# Reading mutations in a minibinder against a PTS EIIA domain

The target is a PTS EIIA type-1 domain-containing protein from the Terrabacteria group, and the sequence used here may cover just one domain. The binder is a 93-residue minibinder.

Target sequence: MFHMFKKKTEDSTRVILATQSGEAFPLSAINDPAFAALGDGVCVLPTDGKVYAPVDGKVAAVAETGHALGIVSDDGAEFLIHIGVDTVELQGQGFKLHVTAGQTVKAGALLCEADLDLIRKSGFQPHTAVLLTNADEFEVEEIFAGEVRAGKDKLFSFRKK

Starting binder: MEFKAEYIEEGNKIEFILDESKVKAKFIVKKIVNGKEVDVEVGLDENGKLYAIIANYEEGDQKNAKKAFFEVLDKYPDAKKEFAKHMLKKIFQ

Structure prediction before any mutation:
């Protein structure tokens, strides 16, 4: 008898927590197609500039300008947090880092503070992209759009492939 | 390292080139303009800025060319993966 199992259960599914308080949207809400080429995930239109770790792991990289961080979860999922759109153009203005590359973090740890007023006044979108970037090994399962509280509400779920 | 891949779609040759020495990505696609076949090059320079559209692009069409670049890239998973690797590296340099 050939049996069919459901080998992939919700037990293998992990969630990341909201990196900022605000409203989560599908990634297509960012009017820049480059983000979908970098990974799969969501964006957050933030109400608060404080940016928090979405998962337990390590800070793999920090952009010199402070507008982007790379996090690797304990199980090897790779995430990009990109604060605002085209915000590398601010040349570090309005970003305060609280972590360095190589640092171990828990979900909800403060990573960075962004000056949302400066971002808006400079003419940039304040949306933060939160992307899973190693699609060969992991996949996004479900996106939790709507109002989110940083470090408390689910942002999206993912699983190992 | 250098990534190069070629694809054929509807008679168009699409060639993706990444030159690791320049962190530059481009593709070339053939188009018909005024009854003539021309090569259209669309790319991102080492700073991630969209560069030069050859011959038959009107100045000011860069937003549409950027959209077309990513639409074409999305159809070719290996090229998309190499592009993503280079862009992530550039973001964190």

The target's site is largely nonpolar. It combines helical residues (P33, A34, A37, L38) with strand residues (A61, V62, A68, L69, L80), bordered by loops that carry D32, A63, T133 and D136.

In the starting binder, F70 of helix 1 rests on target P33, A34 and A37. From helix 2, K80 meets target A37, K81 forms a salt bridge with target D136, and A84, M87 and L88 gather around target L38. Binder F92 lies across the strand residues and A63.

Every complex described here is a computed model, and every binding outcome is a prediction, not a measurement. All mutations are in the binder, and each mutant is compared with the parent, meaning the best design so far.

## K22G + N64D + F83Y

Problem: What follows from K22G + N64D + F83Y, in a loop, helix 1 and helix 2 respectively?

Solution: Predicted binding is essentially unchanged, and the parent stays. Positions 22 and 64 make no lasting target contact before or after. Y83 reaches target A37, which F83 does not, and binder K66 settles against target P33. These added contacts bring no net benefit in this combination.

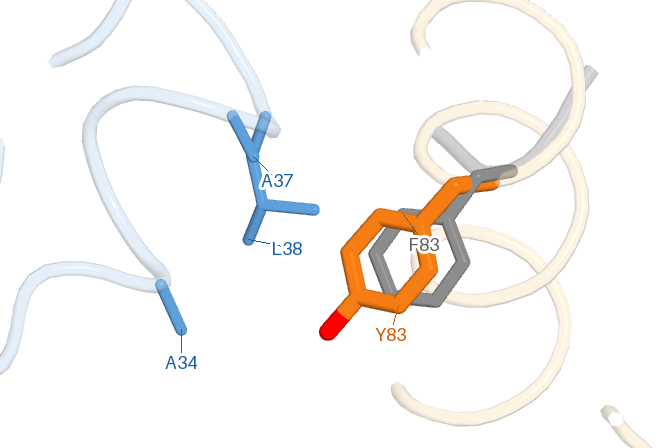
F83Y near target A34, A37 and L38, with the old side chain gray, the new one orange and target residues blue, as in all close-ups. Only one of the repeated predictions is pictured each time, with dashes for its possible hydrogen bonds; a bond that most other predictions lack is treated as absent in the text.

## K81E + A84I + I91W

Problem: How does helix 2 respond to K81E + A84I + I91W?

Solution: The result is a large predicted loss, with no reliable placement of the binder. In the parent, K81 pairs with target D136, so a glutamate would put like charges together. Isoleucine adds bulk where A84 meets target L38, and tryptophan greatly enlarges I91, which only grazes target L38, A63, A68 and L80. Repulsion and crowding are both plausible, but their shares cannot be separated.

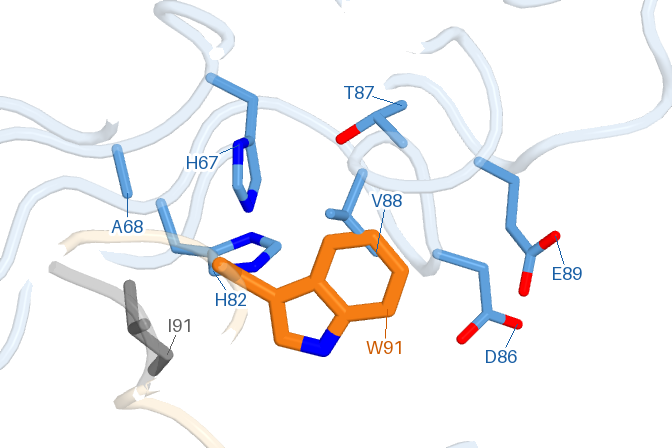
I91W, with the mutant laid onto the parent's pose, near target H67, A68, H82 and D86 through E89.

## G43A

Problem: What does G43A, which adds a methyl group in strand 4, do to binding?

Solution: It brings a large predicted gain, and this mutant becomes the parent. Neither glycine nor alanine here holds a contact with the target. Binder K66 now lies against target P33, but that also happens in the first mutant without benefit, so the contacts do not explain the gain. Alanine restricts the backbone more than glycine and may steady the binder's fold.

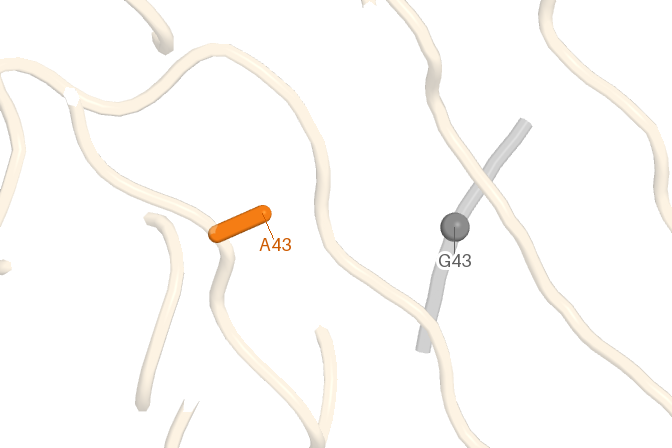
G43A, with the old binder laid onto the new pose and no target residue near enough to draw.

## K63S + A84L + L88H

Problem: How does the binder fare with K63S in helix 1 and A84L + L88H in helix 2?

Solution: A large loss is predicted, and the model finds no dependable binding arrangement. The parent's K63 only brushes target N31, whereas A84 sits against target L38, and L88 now rests on target L80 and T133. Leucine may overfill the space at 84, while histidine brings polar atoms into a mostly greasy contact. No single mutation can be assigned the blame.

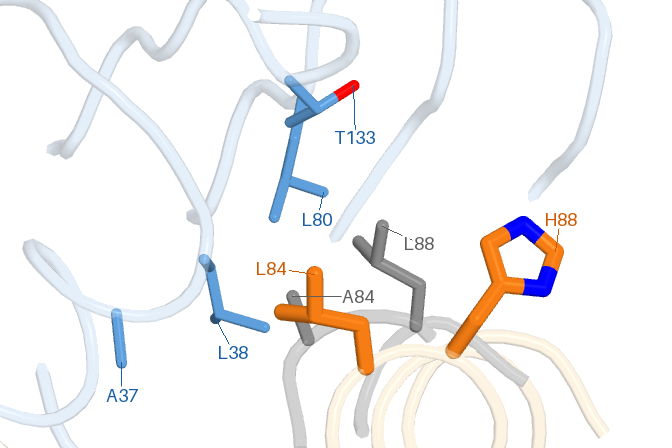
A84L + L88H beside target A37, L38, L80 and T133.

## F70A + A84E + F92V

Problem: What is the effect of F70A + A84E + F92V, spread over both helices?

Solution: This mutant suffers a large predicted loss and cannot be placed with confidence. It removes the ring of F70 from target P33, A34 and A37, and the ring of F92 from the target's strand surface. It also puts a charge beside nonpolar target L38. Any of these could be costly.

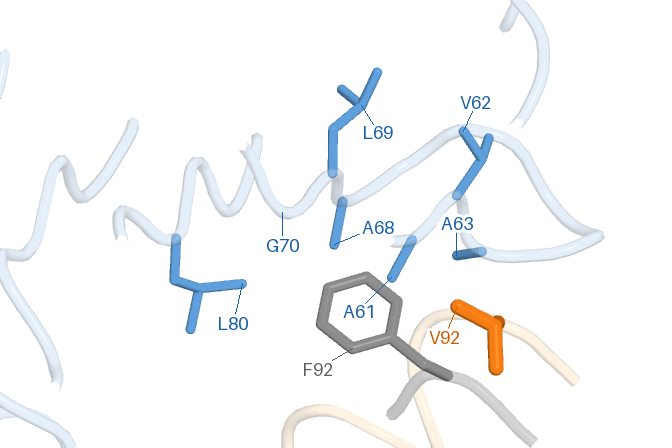
F92V with target A61, V62, A63, A68, L69, G70 and L80.

## E82A

Problem: What happens when E82A removes a negative charge from helix 2?

Solution: The model predicts a loss, so E82 stays. Position 82 has no persistent target contact in either form. Elsewhere, binder L88 loses touch with target L80, while binder K49 gains a salt bridge to target E89. This suggests a shift in how the binder sits, though the link to E82A is unclear.

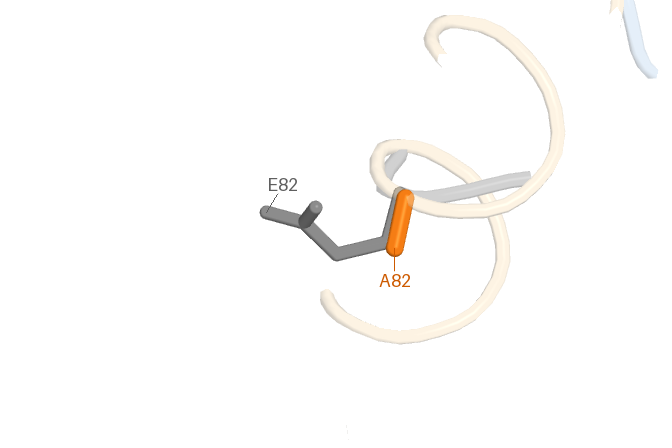
E82A, with no target residue close enough to be shown.

## F92W

Problem: How does F92W, a larger aromatic ring in helix 2, compare with the parent?

Solution: It comes with a predicted loss. W92 keeps the phenylalanine's contacts with target A61, V62, A63, A68, L69 and L80, and adds G70. Touching more residues need not mean fitting better: the larger indole, with its polar NH, may suit this nonpolar surface less well.

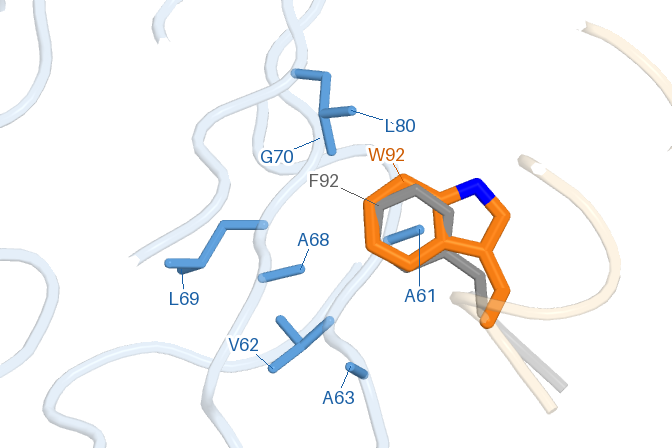
F92W against target A61 through A63, A68 through G70, and L80.

## A55V

Problem: What does A55V in strand 5 change?

Solution: The prediction shows no appreciable gain or loss, and the parent is kept. Neither residue engages the target steadily. Valine generally suits strands, and the binder appears to accept it without benefit.

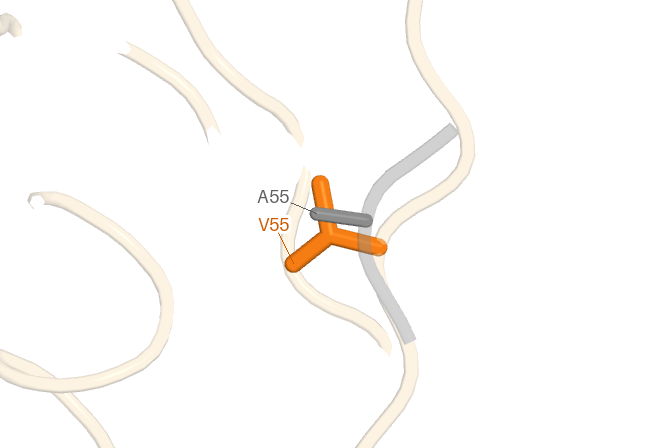
A55V, with no target residue within drawing range.

## K66H + K81V + F92D

Problem: What comes of K66H in helix 1 together with K81V + F92D in helix 2?

Solution: The predicted loss is large, and no trustworthy pose emerges. In the parent, K66 forms a salt bridge with target D32 and leans on P33, while K81 pairs with target D136. Histidine is mostly uncharged and valine is nonpolar, so both bridges would probably go. Aspartate at 92 also offers a charge to a hydrophobic patch. These liabilities arrive together and cannot be ranked.

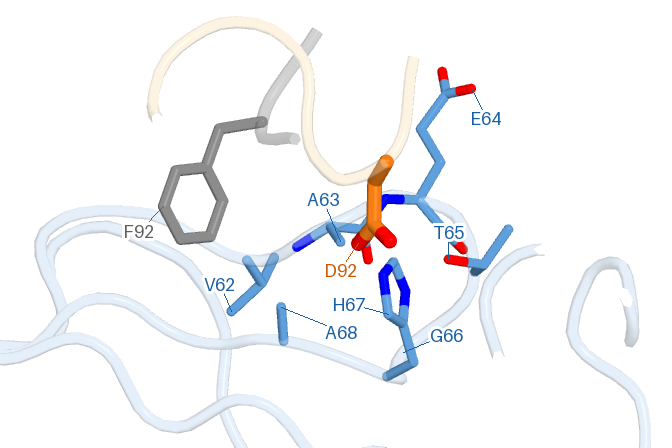
F92D, with the mutant laid onto the parent's pose, near target V62 through A68.

## K63E + K66R + F70L

Problem: Where does K63E + K66R + F70L, all in helix 1, leave the design?

Solution: It leaves it with a large predicted loss. E63 skims target N31 just as the lysine does. R66 keeps the positive charge but gives up the salt bridge and the P33 contact, making only glancing contact with target D32. L70 holds target P33 and A34 but no longer reaches A37. The weakened contacts at 66 and 70 are the likely causes, though neither is isolated here.

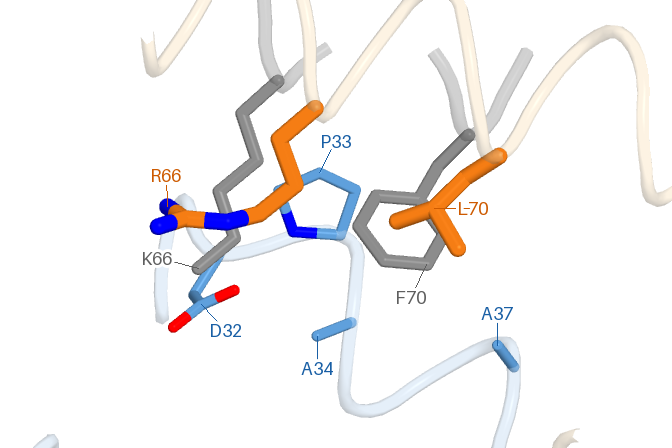
F70L + K66R beside target D32, P33, A34 and A37.

## K26E + K63R + F92L

Problem: What results from K26E + K63R + F92L, in strand 3, helix 1 and helix 2?

Solution: A large predicted loss follows. Position 26 stays clear of the target, and R63 drops the faint contact with target N31. L92 retains target A61, A68, L69 and L80 but loses V62 and A63, and binder K66 leaves target P33.

New contacts do not compensate: binder K49 pairs with target E89, binder L88 meets target L38, and binder Q93 forms a backbone hydrogen bond with the backbone of target E64. Leucine's reduced coverage is a plausible cause, but the other mutations may contribute.

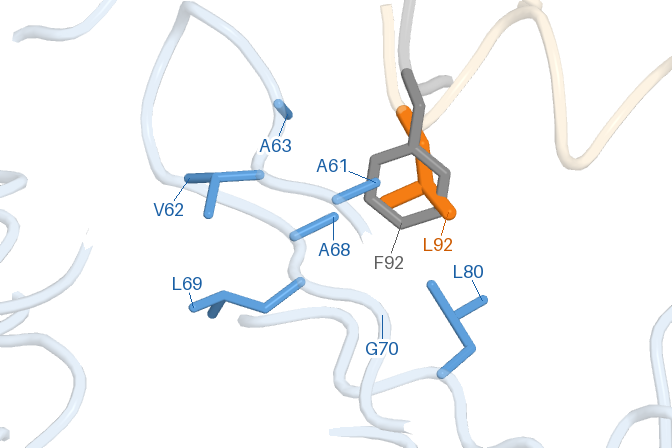
F92L with target A61, V62, A63, A68, L69, G70 and L80.

## K66F

Problem: What does K66F do when it brings an aromatic ring to helix 1?

Solution: It produces a predicted loss. F66 still lies on target P33 but cannot form the salt bridge with target D32. Because this mutation stands alone, it suggests that the charge pair matters and that nonpolar contact with the proline is not enough.

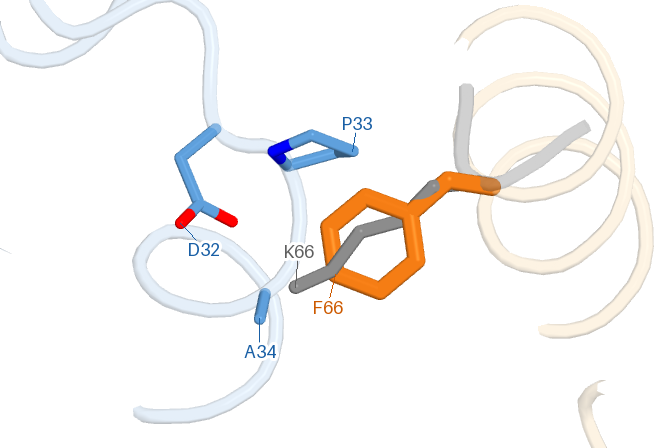
K66F next to target D32, P33 and A34.

## A5P + I17V + F83Y

Problem: How does A5P + I17V + F83Y, in a loop, strand 2 and helix 2, perform?

Solution: It yields a predicted gain, and all three mutations pass into the new parent. Positions 5 and 17 have no stable target contact, and Y83 rests on target A37 and L38 just as F83 does by this stage. The contacts therefore leave the gain unexplained. Proline may stiffen the loop, but no mutation can take sole credit, and F83Y also appears in an earlier mutant that shows no change.

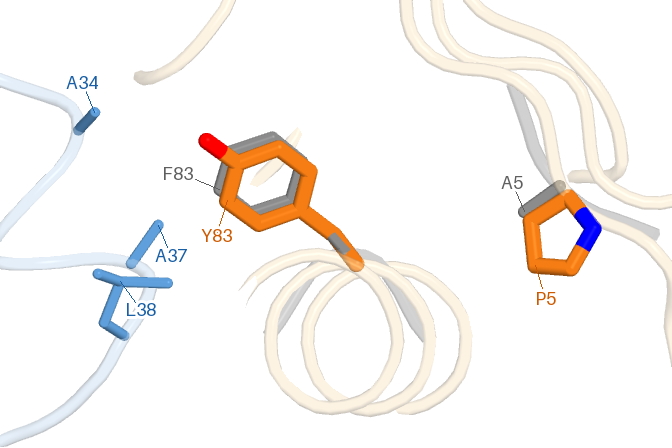
F83Y + A5P, with target A34, A37 and L38 drawn.

## F70M

Problem: What is the outcome of F70M, a flexible side chain in place of a ring in helix 1?

Solution: A loss is predicted. M70 keeps target P33 and A34 but misses A37, as leucine does. Binder Y83 and M87 also lose target L38, although binder L88 picks it up. The broad, rigid phenyl ring probably spans this helical surface better and helps seat the rest of the interface.

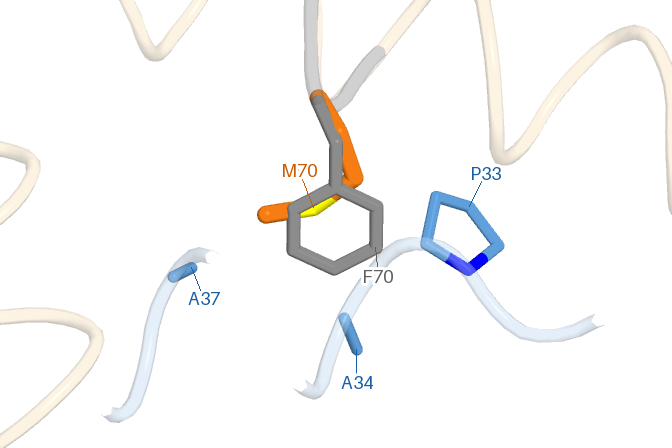
F70M against target P33, A34 and A37.

## A84V

Problem: How does A84V, a modest enlargement in helix 2, turn out?

Solution: The mutant shows a predicted loss. V84 still contacts target L38, and binder Y83 even gains a hydrogen bond to the backbone of target A34. Valine may crowd a close fit, and its branched side chain is also less suited to a helix than alanine's. A tight space would agree with the losses in mutants carrying isoleucine, leucine or glutamate here.

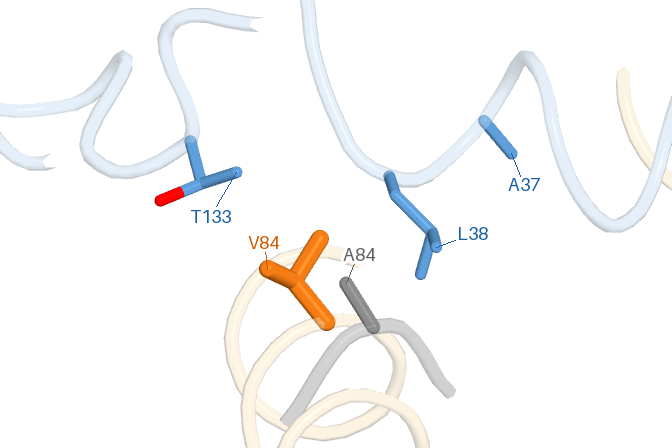
A84V near target A37, L38 and T133.

## A84L + I91L + F92L

Problem: What happens when A84L + I91L + F92L places three leucines in helix 2?

Solution: The prediction is a large loss, without a credible pose. Leucine enlarges A84 against target L38 and reshapes I91, which lightly touches target L38, A63, A68, L80 and H82. It also replaces the F92 ring, whose footprint in this parent includes target G70. All three positions stay hydrophobic, so shape is the likely problem, though the individual effects are unresolved.

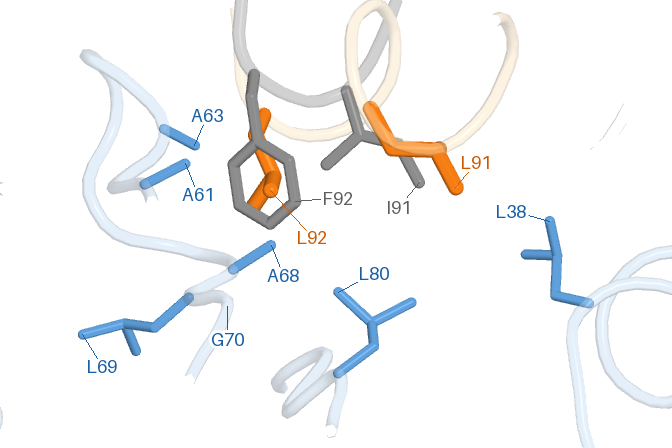
F92L + I91L among target L38, A61, A63, A68, L69, G70 and L80.

## The resulting design

The best design carries A5P + I17V + G43A + F83Y. It shows a large predicted gain over the start, and its interface is modelled with confidence. Of the mutated positions, only 83 contacts the target.

Final binder: MEFKPEYIEEGNKIEFVLDESKVKAKFIVKKIVNGKEVDVEVALDENGKLYAIIANYEEGDQKNAKKAFFEVLDKYPDAKKEYAKHMLKKIFQ

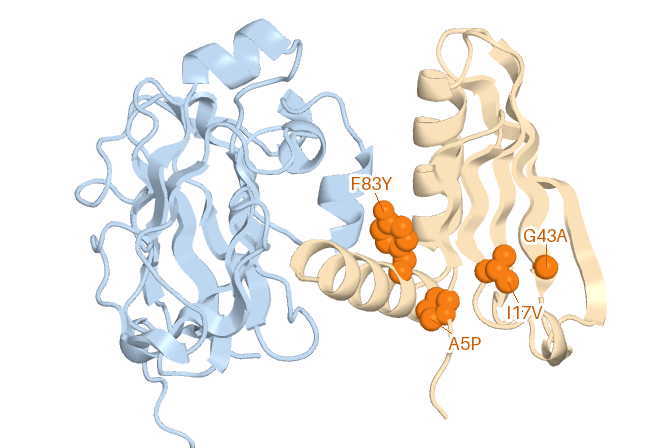
The whole final complex, with the target pale blue, the binder pale orange and side chains that differ from the start as orange spheres.

## What this target wants from a binder

The predictions favor phenylalanine at two binder positions: F70 across target P33, A34 and A37, and F92 on the strand surface around target A61, A68 and L80. Between them, they favor a small alanine at 84 against target L38. The best design surrounds it with Y83 and M87 on target L38, K80 on target A37, and L88 on target L80 and T133, although these residues are not tested singly.

At the edges, the models favor lysines facing aspartates: binder K66 with target D32 and, on evidence from combined mutations only, binder K81 with target D136. Away from the interface, they favor alanine over glycine at 43 and keeping E82.

The predictions argue against enlarging position 84, exchanging either phenylalanine for a smaller or more flexible residue, putting tryptophan at 92, and giving up the salt bridges. Charged or polar residues in the nonpolar center also look unfavorable, though they appear only alongside other mutations.